Mutational analysis of a nanobody designed against a bacterial LysM domain-containing protein

The target is a bacterial LysM domain-containing protein, represented here by this sequence: MNKKFSCTAAVLFSVLCSQAVFAHCDTMDGPLIADAKKAIESNNVNYVLKWVAPESEKDIKQVFSLTMKVRTLNSDAKVLSDRYFFDTLVRIHRNGEGVPFTGVKPSGTPIDRKILAADKALAIGNLSPLNGLVPKDKTAEVQKRFDKALSLKKHDVNNVKAGRAYIEAYVQFFKFAEGEDEGNEHHHH

The starting binder is a nanobody (VHH) of 116 residues: QVQLQESGGGLVQAGGSLRLSCAASGNILEDMIFGWYRQAPGKEREFVAGILGEGALYADSVKGRFTISRDNAKNTVYLQMNSLKPEDTAVYYCAALNFEEGKFYWGQGTQVTVSS

Residues are numbered sequentially along each chain, not by an antibody numbering scheme. All structures and effects on binding described here come from computation rather than experiment.

The site is a largely helical surface on which the target's L66, V70, A77, V79, L80 and Y84 offer nonpolar contact, alongside the charged D76 and R83. The nanobody meets it with all three CDR loops and part of its framework, where Y37, R45 and W106 gather around target D76 and F47 rests on target V79. Each trial mutates the working design, meaning the best-ranked nanobody up to that point.

Trial 1. I33F/G35R/F99Y/G102R ranks far lower than the starting design. Before mutation, I33 in CDR1 lies against target L80 and Y84, while F99 in CDR3 covers target V63, L66, T67, V70, S81 and Y84. The glycines only graze the target, G35 at L80 and G102 at V70 and L73. The variant has no reliable predicted pose. Long, charged arginines may be hard to accommodate beside these nonpolar residues, but the four mutations cannot be separated, and the starting design is kept.

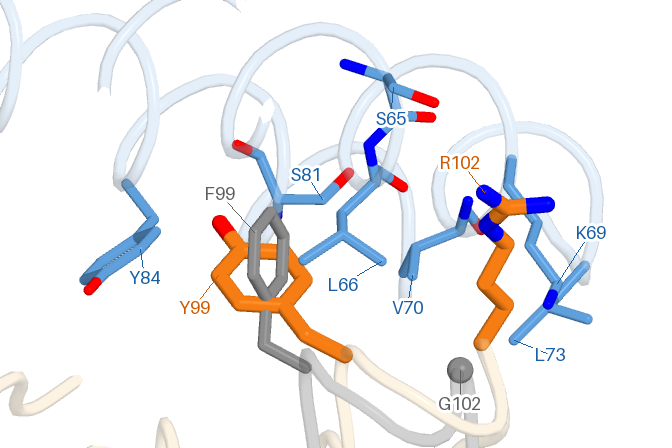
F99Y and G102R, overlaid on the earlier pose near target L66, V70, L73 and Y84, with old side chains in gray, new ones in orange and target residues in blue. Throughout, dashed lines are the polar contacts of just the one model drawn; the text goes by what most predictions agree on, which may be fewer bonds.

Trial 2. With I33A/F34L/G102R/F104Y, predicted affinity is much lower. The model cannot place this variant with confidence, so its contacts are unknown. Alanine shortens the side chain that reaches target L80 and Y84, and tyrosine adds a hydroxyl to the CDR3 ring lying on target D76 and A77. F34 has only marginal contact with target L80. G102R recurs from trial 1, which makes it a suspect without establishing it as the cause.

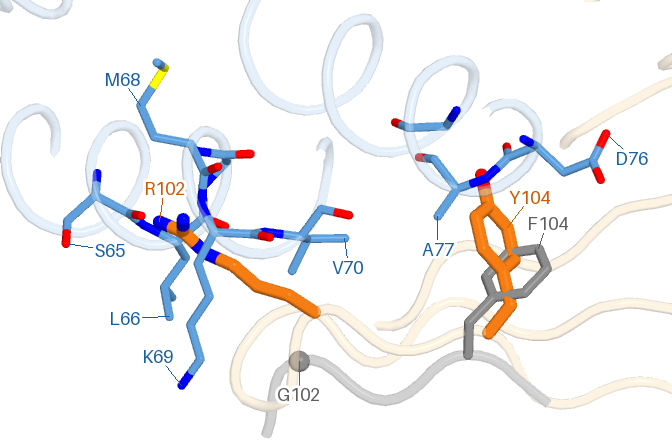
F104Y and G102R, overlaid on the earlier pose, with target K69, V70, D76 and A77.

Trial 3. F104L comes out behind in the prediction. Leucine still sits against target D76 and A77, as phenylalanine does, but L52 in CDR2 loses its contact with target R83. The smaller, branched side chain may fill the space less well and shift the nanobody a little. F104 is retained.

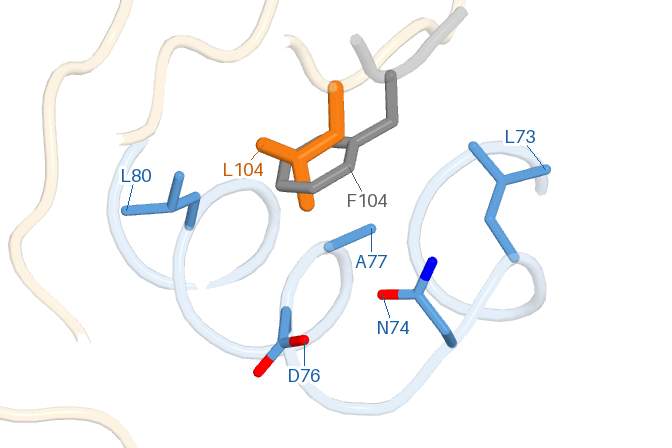
F104L beside target L73, N74, D76, A77 and L80.

Trial 4. F34G is expected to reduce affinity sharply. No dependable pose emerges, and the slight contact between F34 and target L80 does not explain so large an effect. Removing the whole side chain and freeing the backbone may instead unsettle CDR1, including the neighboring I33.

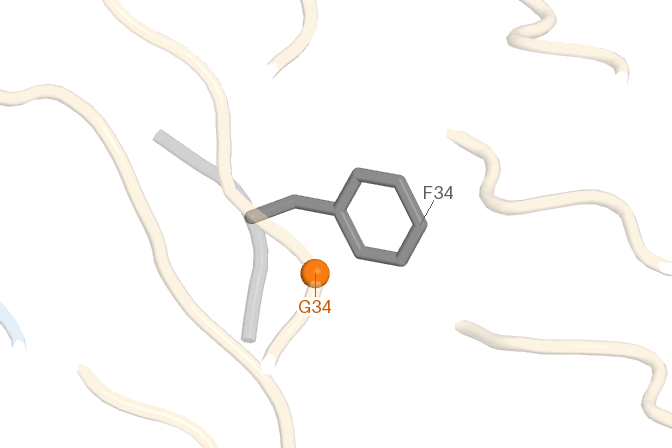
F34G, with no target residue close enough to be drawn.

Trial 5. F104S ranks far below the working design. The ring that covers target D76 and A77 gives way to a small polar group, and the complex is no longer modelled with confidence. Together with trial 3, this suggests that position 104 needs a substantial nonpolar surface.

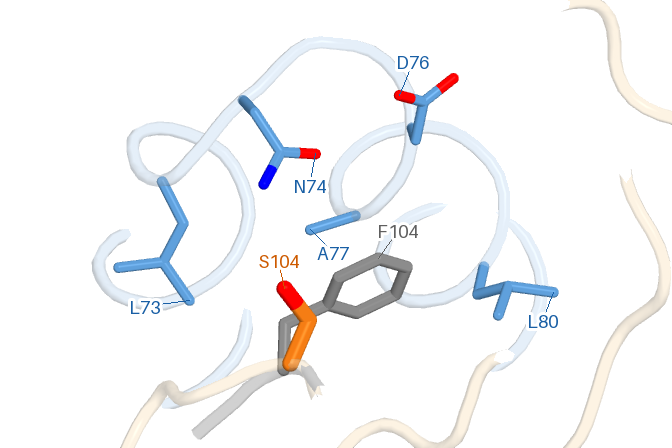
F104S, overlaid on the earlier pose, near target D76, A77 and L80.

Trial 6. For I33L/G35K/L57Q/F99L, the prediction is much lower affinity. The variant lacks a trustworthy pose. It introduces a charge close to target L80 at position 35, makes the CDR2 residue lying on target R83 polar, and alters the shape of both side chains, 33 and 99, that meet target Y84 from CDR1 and CDR3. No single mutation can be blamed, and the starting design remains the working design.

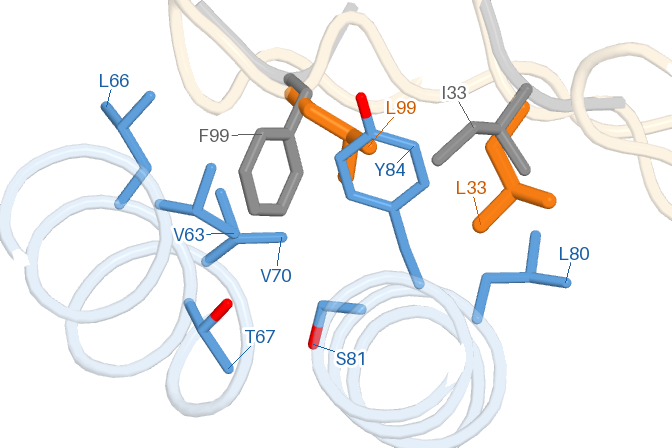
F99L and I33L, overlaid on the earlier pose, among target L66, V70, L80 and Y84.

Trial 7. F99M ranks higher. Methionine keeps the contacts with target L66, V70, S81 and Y84 but gives up those with V63 and T67. The shorter list of partners does not itself explain the gain. A flexible, unbranched side chain may settle between the helices more comfortably than a rigid ring. This variant becomes the working design.

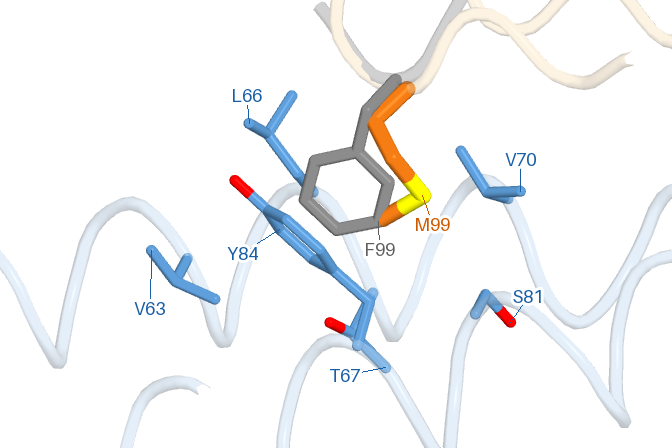
F99M among target V63, L66, T67, V70, S81 and Y84.

Trial 8. I33T comes out far behind in the prediction. Threonine still touches target L80 but no longer reaches Y84. Like isoleucine it branches at the β-carbon, yet it is shorter and carries a hydroxyl. The likely requirement is therefore a nonpolar side chain long enough to bridge both target residues, and I33 stays.

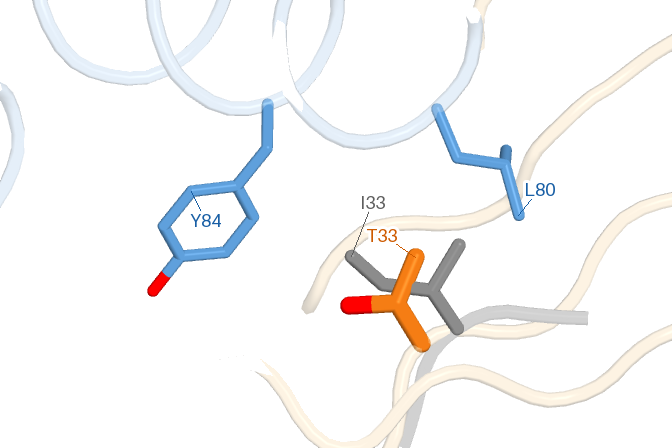
I33T next to target L80 and Y84.

Trial 9. Predicted affinity falls steeply with F104K. Lysine might seem a natural partner for target D76, but the model finds no convincing complex. That aspartate already pairs with the nanobody's R45, and position 104 also faces the nonpolar target A77. A charge here probably costs more in lost packing and desolvation than it returns.

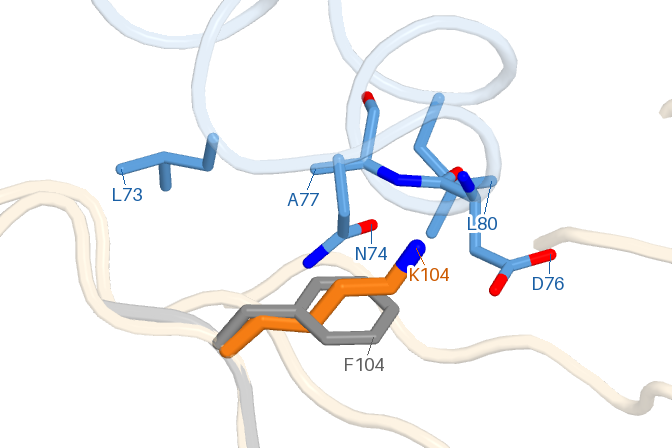
F104K, overlaid on the earlier pose, near target N74, D76 and A77.

Trial 10. M99L ranks much lower. Methionine contacts target L66, V70, S81 and Y84, whereas the leucine variant cannot be reliably positioned. Since phenylalanine and methionine both support a pose, hydrophobicity alone seems insufficient, and leucine's shorter, forked side chain may lack the necessary reach or shape. F99L could thus have contributed to the result of trial 6. M99 is kept.

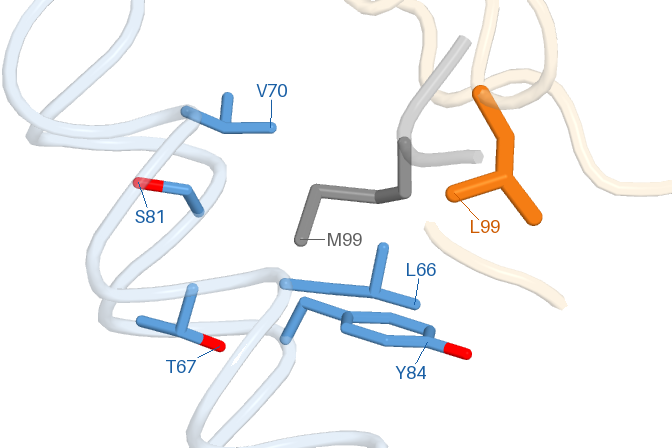
M99L, overlaid on the earlier pose, with target L66, V70, S81 and Y84.

Trial 11. L57F is expected to enhance affinity. Leucine at this CDR2 position contacts only target R83, while phenylalanine extends to L80 as well. Nearby, the nanobody's L52 exchanges its contact with target R83 for one with D87. The broader ring plausibly covers more nonpolar surface while offering a flat face to the arginine. F57 joins M99 in the working design.

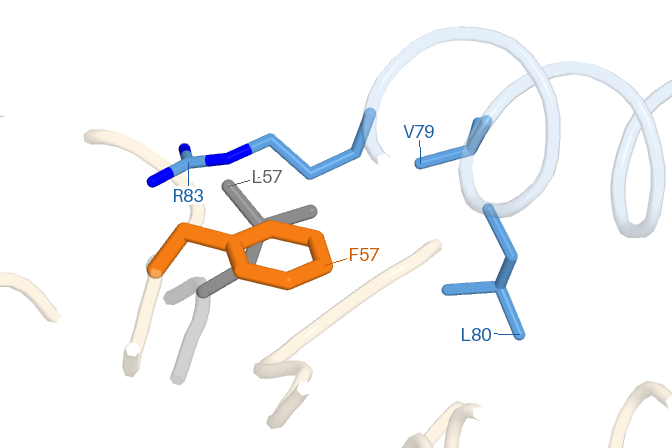
L57F beside target V79, L80 and R83.

Trial 12. I33L/E54D/G55L/F104M comes out ahead in the prediction. Neither E54 nor G55 in CDR2 has a persistent partner beforehand. Afterwards, D54 forms a salt bridge with target R91, and L55 nestles against target Y84, D87, T88, R91 and F101. L33 preserves the contacts with target L80 and Y84, and M104 those with D76 and A77. Elsewhere, F47 gains target L80 and F57 gains Y84 and D87, while L52 leaves D87 and both L97 and M99 leave S81. The enlarged CDR2 footprint is a plausible source of the gain, although no mutation is tested alone. All four are carried forward.

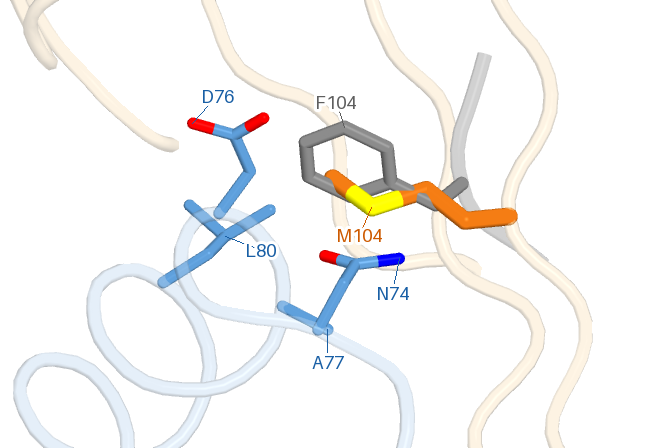
F104M with target N74, D76, A77 and L80.

Trial 13. F34R/G35R/Y58L/G102H is expected to reduce affinity greatly. No credible pose is obtained. Adjacent arginines now sit close to target L80, and histidine adds bulk near target V70 and L73. In the working design, Y58 hydrogen-bonds to target R83 through its backbone, which a side-chain change need not prevent. Every variant with a basic residue at position 35 has ranked far lower, though always with other mutations present.

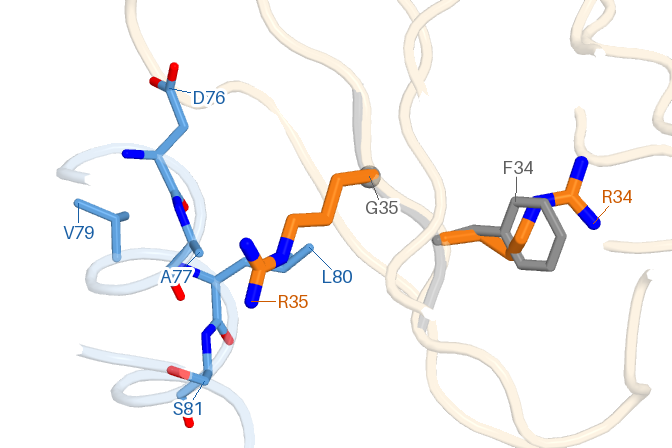
G35R and F34R, overlaid on the earlier pose, near target D76, V79 and L80.

Trial 14. F34E/A56P/Y58S/G102P leaves predicted affinity about the same. P102 now lies against target K69, V70 and L73, while L52 regains target R83 and M99 regains S81. In exchange, position 58 loses its hydrogen bond to target R83, position 56 its faint contact with D87, and D54 its salt bridge with R91. L55 also leaves target Y84, and F47 leaves L80. Gains around CDR3 may offset losses around CDR2. E34 skims target L80 just as F34 does, so an aromatic ring is not essential there in this combination. None of these mutations is adopted.

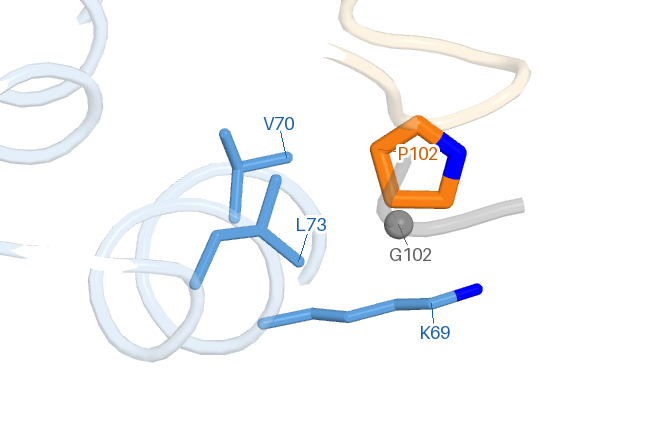
G102P beside target K69, V70 and L73.

Trial 15. L52I/F57W/Y58V/E100D ranks lower. Most contacts persist: I52 remains on target Y84, W57 covers L80, R83, Y84 and D87, and D100 keeps the backbone hydrogen bond to K69. The clear loss is at position 58, where valine only brushes target R83 and the hydrogen bond disappears. That bond is also absent in trial 14 with no net penalty, so it may be only part of the explanation. The larger ring at 57 finds no new partner, and the working design is unchanged.

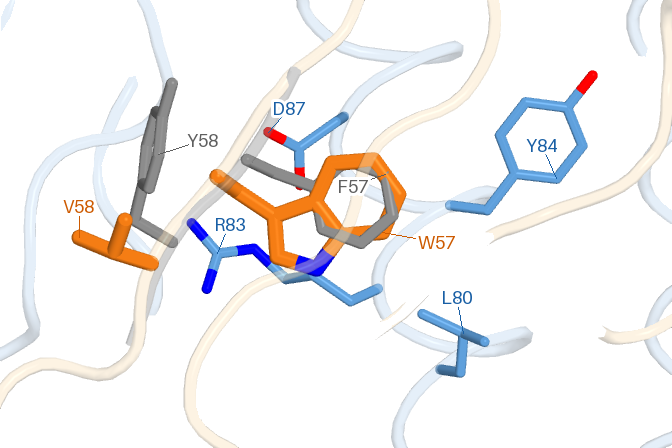
F57W and Y58V with target L80, R83, Y84 and D87.

Trial 16. L52N ranks about level with the working design. Asparagine keeps leucine's contact with target Y84 and adds a hydrogen bond to it. The new bond perhaps only repays the cost of taking a polar amide out of water. L52 is retained.

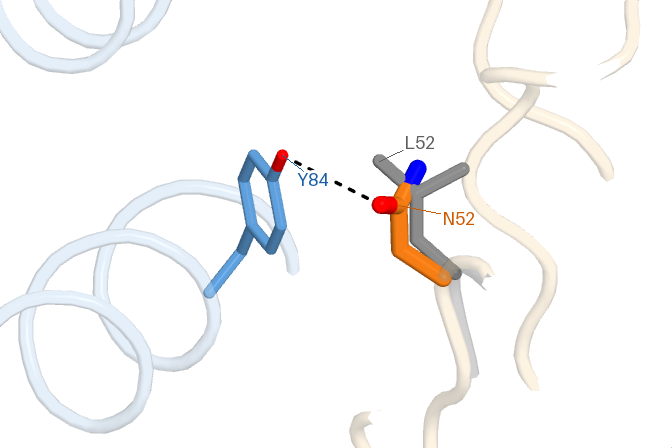
L52N next to target Y84.

Trial 17. D54L/G102Y/K103G/M104P falls far behind in the prediction. The model yields no secure pose. Leucine cannot form the salt bridge with target R91, and proline removes the long side chain lying on target D76 and A77. G102 and K103 contact the target only lightly, near L73, but three consecutive changes, including a glycine and a proline, could reshape CDR3. Their separate effects are unresolved, and the variant is set aside.

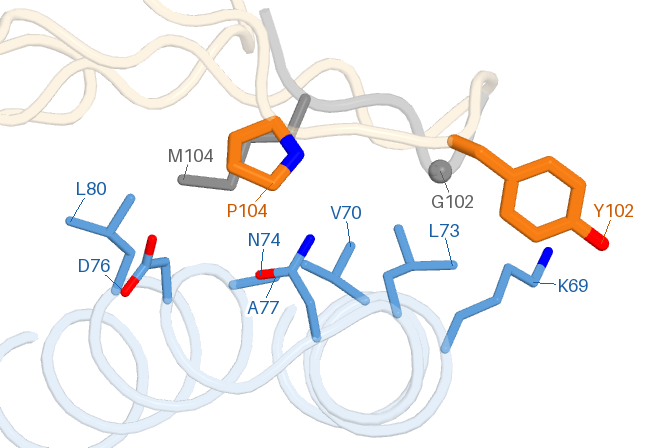
M104P and G102Y with target V70, L73, D76 and A77.

The best design overall is that of trial 12, which carries I33L/E54D/G55L/L57F/F99M/F104M. It ranks far higher than the starting design, and its interface is predicted with confidence.

Its sequence is: QVQLQESGGGLVQAGGSLRLSCAASGNILEDMLFGWYRQAPGKEREFVAGILGDLAFYADSVKGRFTISRDNAKNTVYLQMNSLKPEDTAVYYCAALNMEEGKMYWGQGTQVTVSS

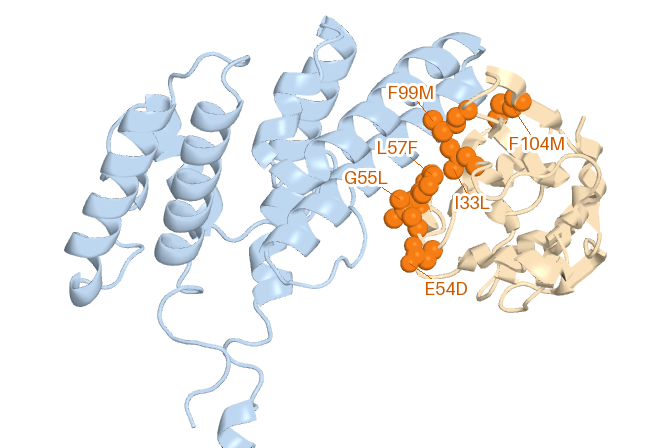
The whole final complex, with the target in pale blue, the nanobody in pale orange and the side chains that differ from the start as orange spheres.

For this target, the predictions favor well-fitted nonpolar side chains over the helical surface around V70, L80 and Y84. Nanobody position 33 should span target L80 and Y84, as isoleucine or leucine does. Position 99 does best with methionine against target L66, V70 and Y84, and position 57 with phenylalanine across L80 and R83. Position 104 needs a sizeable nonpolar residue on target D76 and A77, either phenylalanine or, in the final combination, methionine. The pair D54 and L55, favored as part of a group of mutations, extends the interface to target R91 and F101.

Several unmutated residues complete the modelled interface. The nanobody's Y37, R45 and W106 surround target D76, F47 covers target V79 and L80, and L97 meets target V70, A77 and L80. At the edge, the nanobody's D60 and K63 reach the target loop at P106 and V104 respectively. Position 52 accepts leucine or asparagine about equally.

The predictions argue against threonine at 33, glycine at 34, leucine at 99, and serine, lysine or, less severely, leucine at 104. Basic residues at 35 and large residues at 102 also warrant caution, although they appear only alongside other mutations.